# Reshaping a nanobody against a DUF1828 protein

The target is a DUF1828 domain-containing protein from Oscillatoriaceae, or possibly one domain of it.

Target sequence: MVKIITDQQKIKELAESLYWIRTKEPGRFWFQGKDVYFDVFFKVENEEIVWFEFTWQGNVVTWDKNDPVLKTGVTNELNCGDRLYPASKTVNFDSSPNQELLEFVEAVVKICSIEQPIFAKALQFFN

Starting nanobody: DVQLVESGGGLVQPGGSLRLSCAASESIDEDDMAAWYRQGPGEQRELVAVILEGDIKLYADSVKGRFTISRDNAKNMVYLLMSNLRPEDTAVYYCNRADDGPWGQGTQVTVSS

Modelled complex:
Amino acid sequence: MVKIITDQQKIKELAESLYWIRTKEPGRFWFQGKDVYFDVFFKVENEEIVWFEFTWQGNVVTWDKNDPVLKTGVTNELNCGDRLYPASKTVNFDSSPNQELLEFVEAVVKICSIEQPIFAKALQFFN
Amino acid sequence: DVQLVESGGGLVQPGGSLRLSCAASESIDEDDMAAWYRQGPGEQRELVAVILEGDIKLYADSVKGRFTISRDNAKNMVYLLMSNLRPEDTAVYYCNRADDGPWGQGTQVTVSS
């Protein structure tokens, strides 16, 4: 698992690397970072974000309307790096929130929110 | 960069209504994201409403059910209809798009009896 970034300039560069990948499915929004294994997803239904997922280097933060608490965890995607197989991504959620990861993700989301309004709505999850 | 000019603010009593307008200085490309933000005295700028691709709308919890965002892409306009206004809605309101331009001057909304 990759160490959480705390350098503010690197956090800014990471946030600025996200760009909107247009999709054909209404209500779903995908932002992809310049580096591999960096993706942010939103699902919007009935004028609300119903699902949010921030994945970065095997780390994941999710929010789901049906259980409206930020969850942190890790994925298996980096563990498959020795062999390039088609593999389903699984998430192993932490039993208690990883606060350092939450602070990192919030910092990235704050910078993104300046130019990408959907991220500004997501900031409300970090209150 | 597209310049956005906010208008329609004013002084209104609690329970009143206003419609804010946001005019773009240039033709708007496609169904980009557009949003309204506000900044009250001594506060940080906060999201009020956003309109996304496909006219999907999101609202801050504090305004949901009272405010409506809309747009008219043919006229390069974004609107915020504010109803049942409260004193805590007093702020400078700013329009923004998914663009790297500076914030405009905003339009003042004051809700006071």
């Amino acid at each position: 698992m990759v160490k959480i970034i705390t350098d503010q300039q690197k956090i800014k560069e990471l946030a600025e690397s996200l760009y909107w990948i247009r999709t054909k499915e209404p209500g779903r929004f995908w932002f992809q970072g310049k580096d591999v294994y960096f993706d942010v997803f939103f699902k919007v239904e009935n004028e609300e974000i119903v699902w949010f997922e921030f994945t970065w280097q095997g780390n994941v933060v999710t929010w789901d309307k049906n259980d409206p608490v930020l969850k942190t965890g890790v994925t298996n995607e980096l563990n498959c790096g020795d062999r390039l197989y088609p593999a389903s991504k699984t998430v192993n959620f932490d039993s208690s929130p990883n606060q350092e990861l939450l602070e990192f993700v919030e910092a990235v989301v704050k910078i993104c929110s300046i130019e990408q309004p959907i991220f500004a709505k997501a900031l409300q999850f970090f209150n | 960069d597209v310049q956005l000019v906010e208008s329609g603010g004013g002084l209104v009593q609690p329970g009143g209504s206003l419609r804010l307008s946001c005019a773009a200085s240039e033709s708007i490309d496609e169904d980009d994201m557009a949003a309204w933000y506000r900044q009250g005295p001594g506060e940080q700028r906060e999201l009020v409403a956003v309109i996304l691709e496909g006219d999907i709308k999101l609202y801050a919890d504090s305004v949901k059910g009272r405010f409506t965002i809309s747009r008219d892409n043919a006229k390069n306009m974004v609107y915020l209809l504010m109803s049942n206004l409260r004193p805590e809605d007093t702020a400078v309101y700013y329009c923004n798009r998914a663009d790297d331009g500076p914030w405009g001057q905003g339009t003042q909304v004051t809700v006071s009896s």

The site combines target strand residues W20, F29 and V44 with a helical stretch around P117, bordered by charged R22, E47, E48 and K121. The nanobody meets it with CDR1, CDR2 and framework residues. Numbering is sequential along each chain, not an antibody scheme, and residues belong to the binder unless labelled as the target's.

All structures and outcomes here are computed, not measured. Each mutant is built on, and compared with, the best design so far, called the current lead.

## Y59K and D99Y

Once Y59K and D99Y are made, the binder is predicted to grip more loosely, so both are dropped. In CDR2, Y59 makes a backbone hydrogen bond to target K121, while D99 in CDR3 only grazes target E115. The mutant has no reliable pose, leaving the cause open.

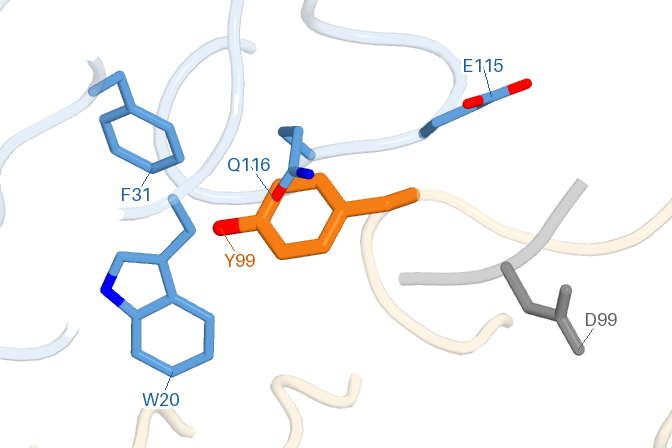
D99Y is overlaid on the earlier pose near target W20, E115 and Q116, with the old side chain gray, the new orange and the target blue. Throughout, dashed lines are the polar contacts of just the one model drawn; the text goes by what most predictions agree on, which may be fewer bonds.

## G54H

With G54H, the binder may well bind more avidly, the model suggests, and this becomes the current lead. Glycine makes no steady contact, whereas histidine packs against target P26, as I56 now does too. The ring probably extends CDR2's reach over this target loop.

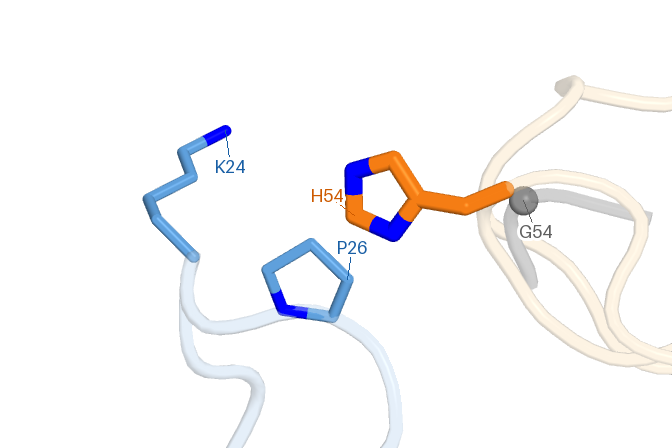
G54H is shown with target K24 and P26.

## D31S, E53I and Y59F

The D31S, E53I and Y59F swaps are predicted to hurt and are discarded. Serine gives up D31's salt bridge to target R22. I53 adds target F29 to its contact with target W20, but M33 loses that same phenylalanine. F59 keeps the backbone bond and packs on target E47. The lost charge pair may outweigh the added packing.

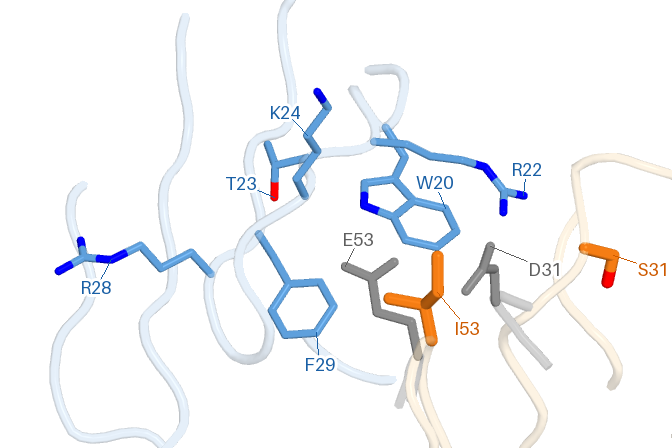
E53I and D31S are shown with target W20, R22 and F29.

## K57H and D100P

Given K57H and D100P, predicted binding stays about level, and the current lead stands. Histidine lies against target E47 as lysine did. Proline gives CDR3 a new contact with target E115, to no evident benefit.

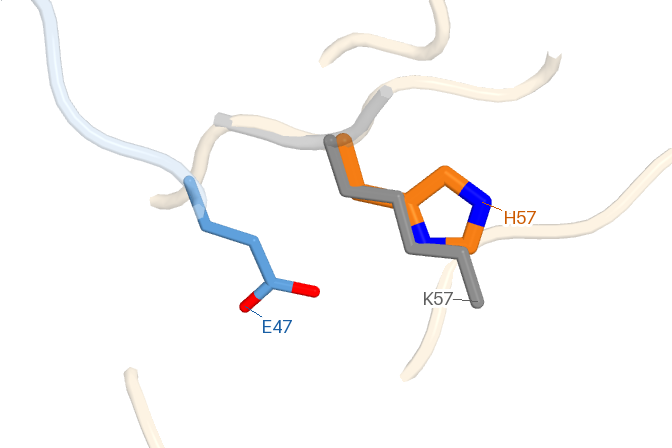
K57H is shown with target E47.

## I56A, R97H and D99E

Once I56A, R97H and D99E are made, the modelled grip loosens, so none is kept. Isoleucine spans target P26 and V44, but alanine only brushes the valine, and M33 loses target F29. Position 97 makes no steady contact either way, and 99 trades a glancing touch on target E115 for one on target R22. Reduced nonpolar packing is the likeliest cause.

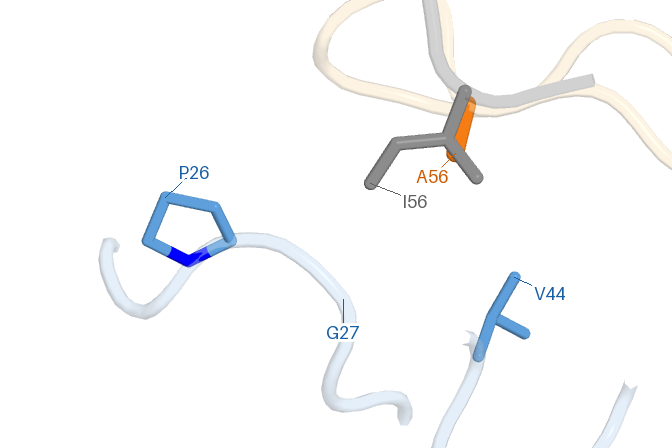
I56A is shown with target P26, G27 and V44.

## D32E, L52Y and K57H

With D32E, L52Y and K57H, the binder is expected to bind more avidly, and all three carry forward. Leucine packed on target F29 and I118. Tyrosine packs on target W20 and F29 and hydrogen-bonds to the backbone of target I118, suiting a greasy patch with a polar foothold.

The longer E32 keeps the salt bridge to target R22 and adds packing, while H57 hydrogen-bonds to target E47. Neighbouring contacts shift too, so no single swap earns the credit.

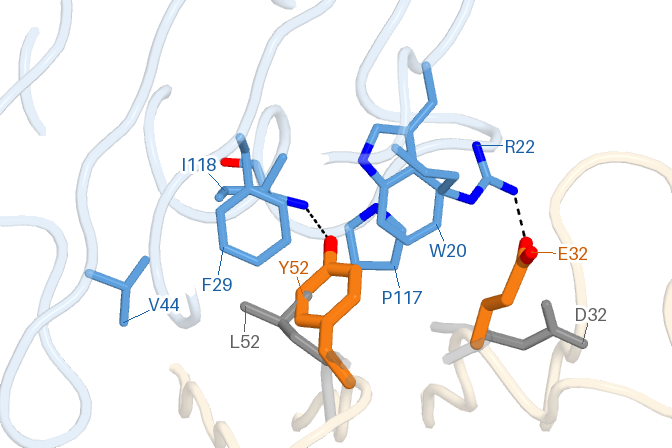
L52Y and D32E are shown with target W20, R22, F29 and I118.

## M33A and I56P

The M33A and I56P pair is predicted to hurt badly and is set aside. M33 covers target W20 and P117, and I56 covers target P26 and V44. No trustworthy pose emerges, but alanine removes bulk and proline may distort CDR2.

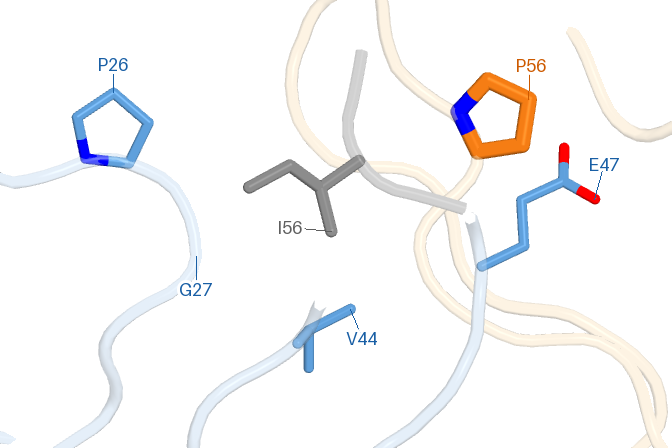
I56P is overlaid on the earlier pose near target P26 and V44.

## Y52R and H54F

Given Y52R and H54F, predicted binding drops steeply, and the current lead stays. Arginine would bring a charge to the aromatic patch of target W20 and F29, plausibly a poor match. Without a dependable pose, we cannot tell whether phenylalanine could replace histidine against target P26.

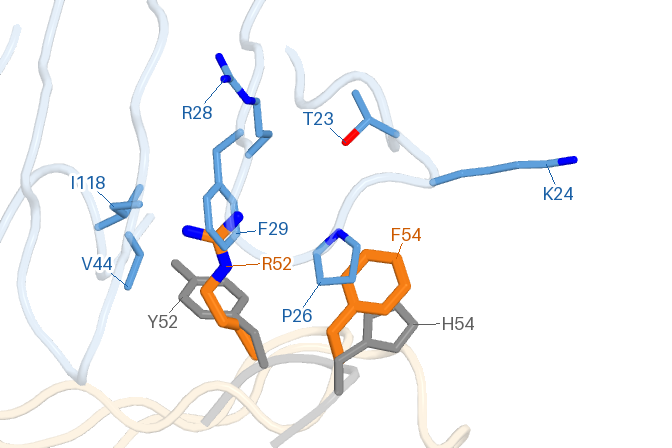
Y52R and H54F are overlaid on the earlier pose near target P26, F29 and I118.

## V50S, N96M and D100P

Once V50S, N96M and D100P are made, the binder is predicted to grip more tightly, giving a new current lead. Methionine reaches target E115 and P117, where asparagine had no steady contact. Serine still touches target P117, and P100 merely skims target E115.

Y52 gains packing on target P117 and a hydrogen bond to target Q116, though K64 loses one to the backbone of target E47. The smaller serine may give the tyrosine room to settle.

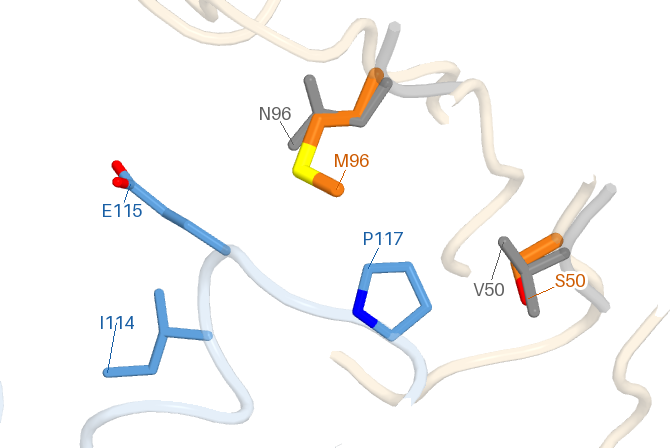
N96M and V50S are shown with target I114, E115 and P117.

## Y52G, Y59E and M96F

With Y52G, Y59E and M96F, the binder is expected to bind far less avidly, and no credible pose is found. Glycine removes the ring that touches target W20, F29, P117 and I118. Glutamate would sit near acidic target E47, and phenylalanine is stiffer than the methionine beside target E115. Any could contribute, and none is kept.

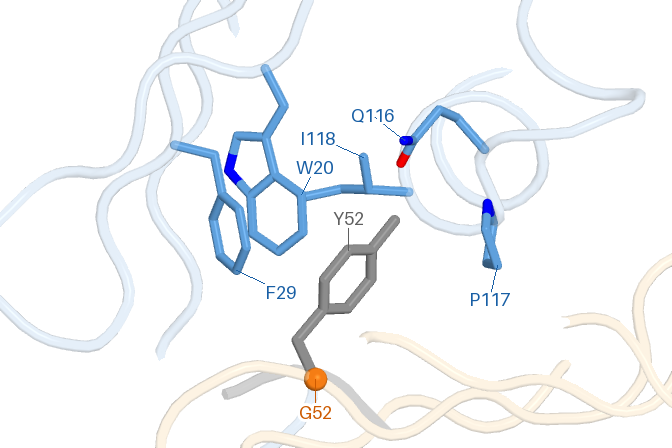
Y52G is overlaid on the earlier pose near target W20, F29, P117 and I118.

## E30K, L58N and P100Y

The E30K, L58N and P100Y swaps are predicted to hurt greatly and are dropped. E30 and P100 have little contact to lose, whereas L58 nestles among target V44, E47, E48 and I118. Polar asparagine may suit that spot poorly, though the mutant's pose is too uncertain to tell.

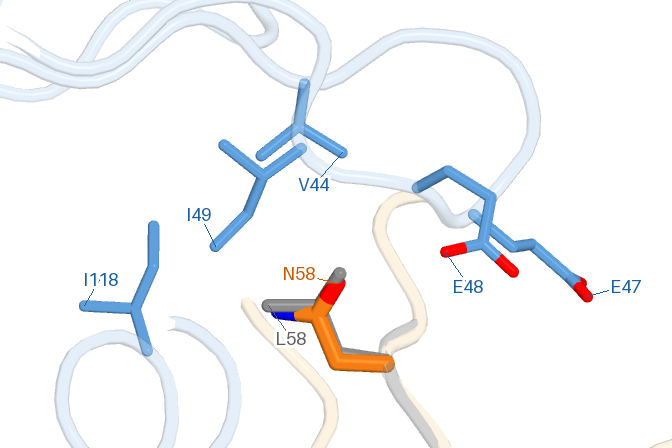
L58N is overlaid on the earlier pose near target V44, E47, E48 and I118.

## M33W, H54N and P100N

Given M33W, H54N and P100N, computed binding falls, and the current lead holds. Tryptophan reaches the same target W20 and P117 as methionine, but Y37 loses that proline. N54 no longer holds target P26, and position 100 stays peripheral. The added bulk seems to buy nothing to offset these losses.

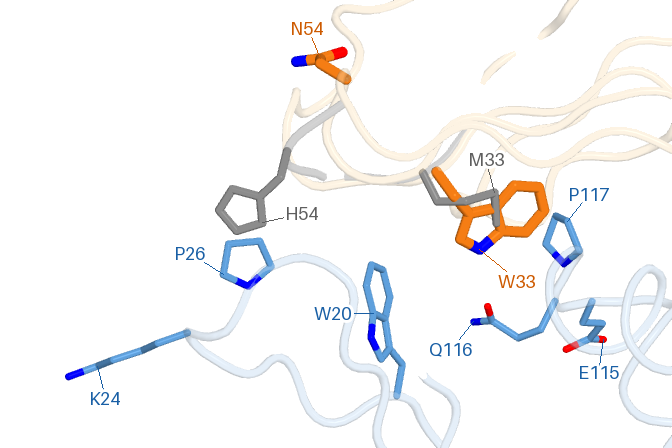
M33W and H54N are shown with target W20, P26 and P117.

## E32T and H57Y

Once E32T and H57Y are made, the modelled grip tightens, and this mutant becomes the current lead. Threonine still packs on target W20 and R22, and the salt bridge to the arginine passes to E30. Tyrosine lies against target E47 without histidine's hydrogen bond. M33 and L58 each lose a contact, so the contacts do not readily explain the gain.

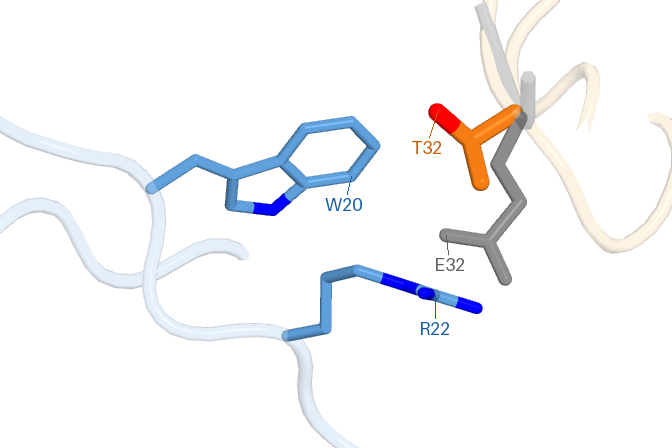
E32T is shown with target W20 and R22.

## Y52L, H54G and M96N

With Y52L, H54G and M96N, all returns to starting residues, the binder is predicted to bind much less avidly, so they are rejected. Leucine keeps some packing but loses target W20 and both of tyrosine's hydrogen bonds. G54 releases target P26, and N96 releases target E115. E30 and T32 also lose their hold, suggesting that these positions help seat CDR1.

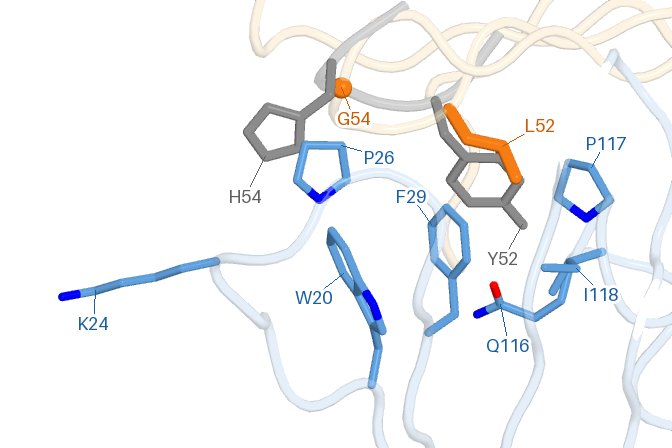
Y52L and H54G are shown with target W20, P26, Q116 and I118.

## Y52F, Y57F and Y59D

The Y52F, Y57F and Y59D swaps are predicted to hurt severely and are left behind. Lacking the hydroxyl, F52 keeps target W20 and F29 but loses target Q116, P117 and I118. F57 still packs on target E47. D59 does not, though its backbone bond survives, and I56 also loses packing. The missing hydroxyl and the added acid are both suspects.

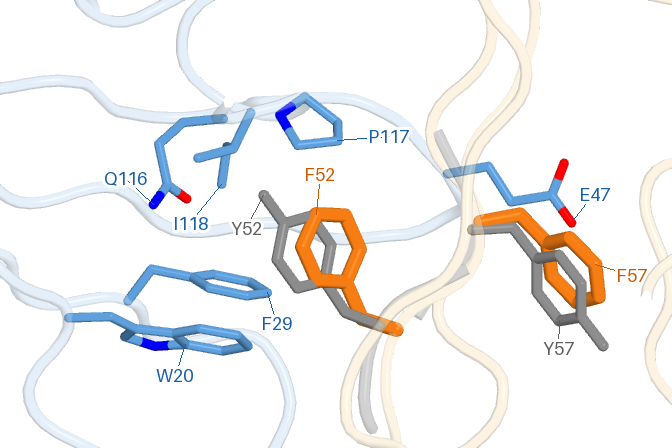
Y52F and Y57F are shown with target W20, F29, E47 and Q116.

## S50P

Given S50P alone, predicted binding drops sharply, so serine stays. Proline still touches target P117, but Y52 loses its hydrogen bond to target Q116, and I56 slips off target P26 and G27. Proline restricts the backbone and lacks an amide hydrogen, so it probably displaces the residues that follow.

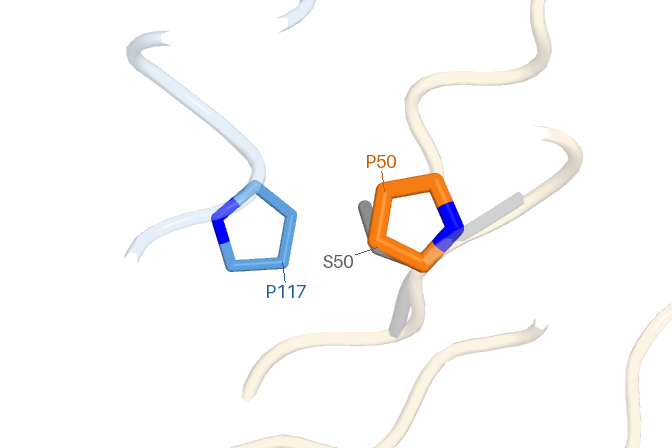
S50P is shown with target P117.

## The resulting design

The best design carries D32T, V50S, L52Y, G54H, K57Y, N96M and D100P. It is predicted to bind far better than the start, with a confidently modelled interface.

Final sequence: DVQLVESGGGLVQPGGSLRLSCAASESIDEDTMAAWYRQGPGEQRELVASIYEHDIYLYADSVKGRFTISRDNAKNMVYLLMSNLRPEDTAVYYCMRADPGPWGQGTQVTVSS

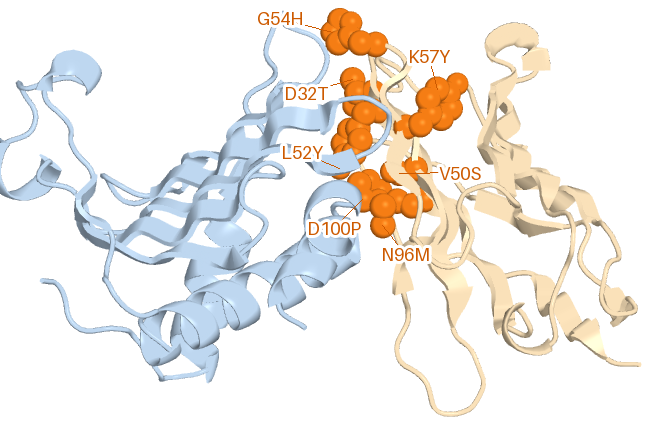
The final complex shows the target in pale blue, the binder in pale orange and the changed side chains as orange spheres.

## What this target wants

The predictions favor an interface centred on CDR2. Tyrosine suits position 52, covering target W20, F29, P117 and I118 while hydrogen-bonding to the helical stretch. Around it they favor histidine at 54 against target P26, aliphatic side chains at 56 and 58 over target V44, and tyrosines at 57 and 59 beside target E47. A small serine at 50 and flexible methionines at 33 and 96 line target P117 and E115.

At the rim, the models keep acids near target R22, though not necessarily at position 32. They also keep the framework salt bridges from D61 to target K121 and from K64 to target E48.

The predictions argue against proline at 50 and, less directly, against replacing Y52, H54, I56 or L58, resizing M33, or putting a charge at 59. Only G54H and S50P are tested alone, so the other preferences are inferences from combined swaps.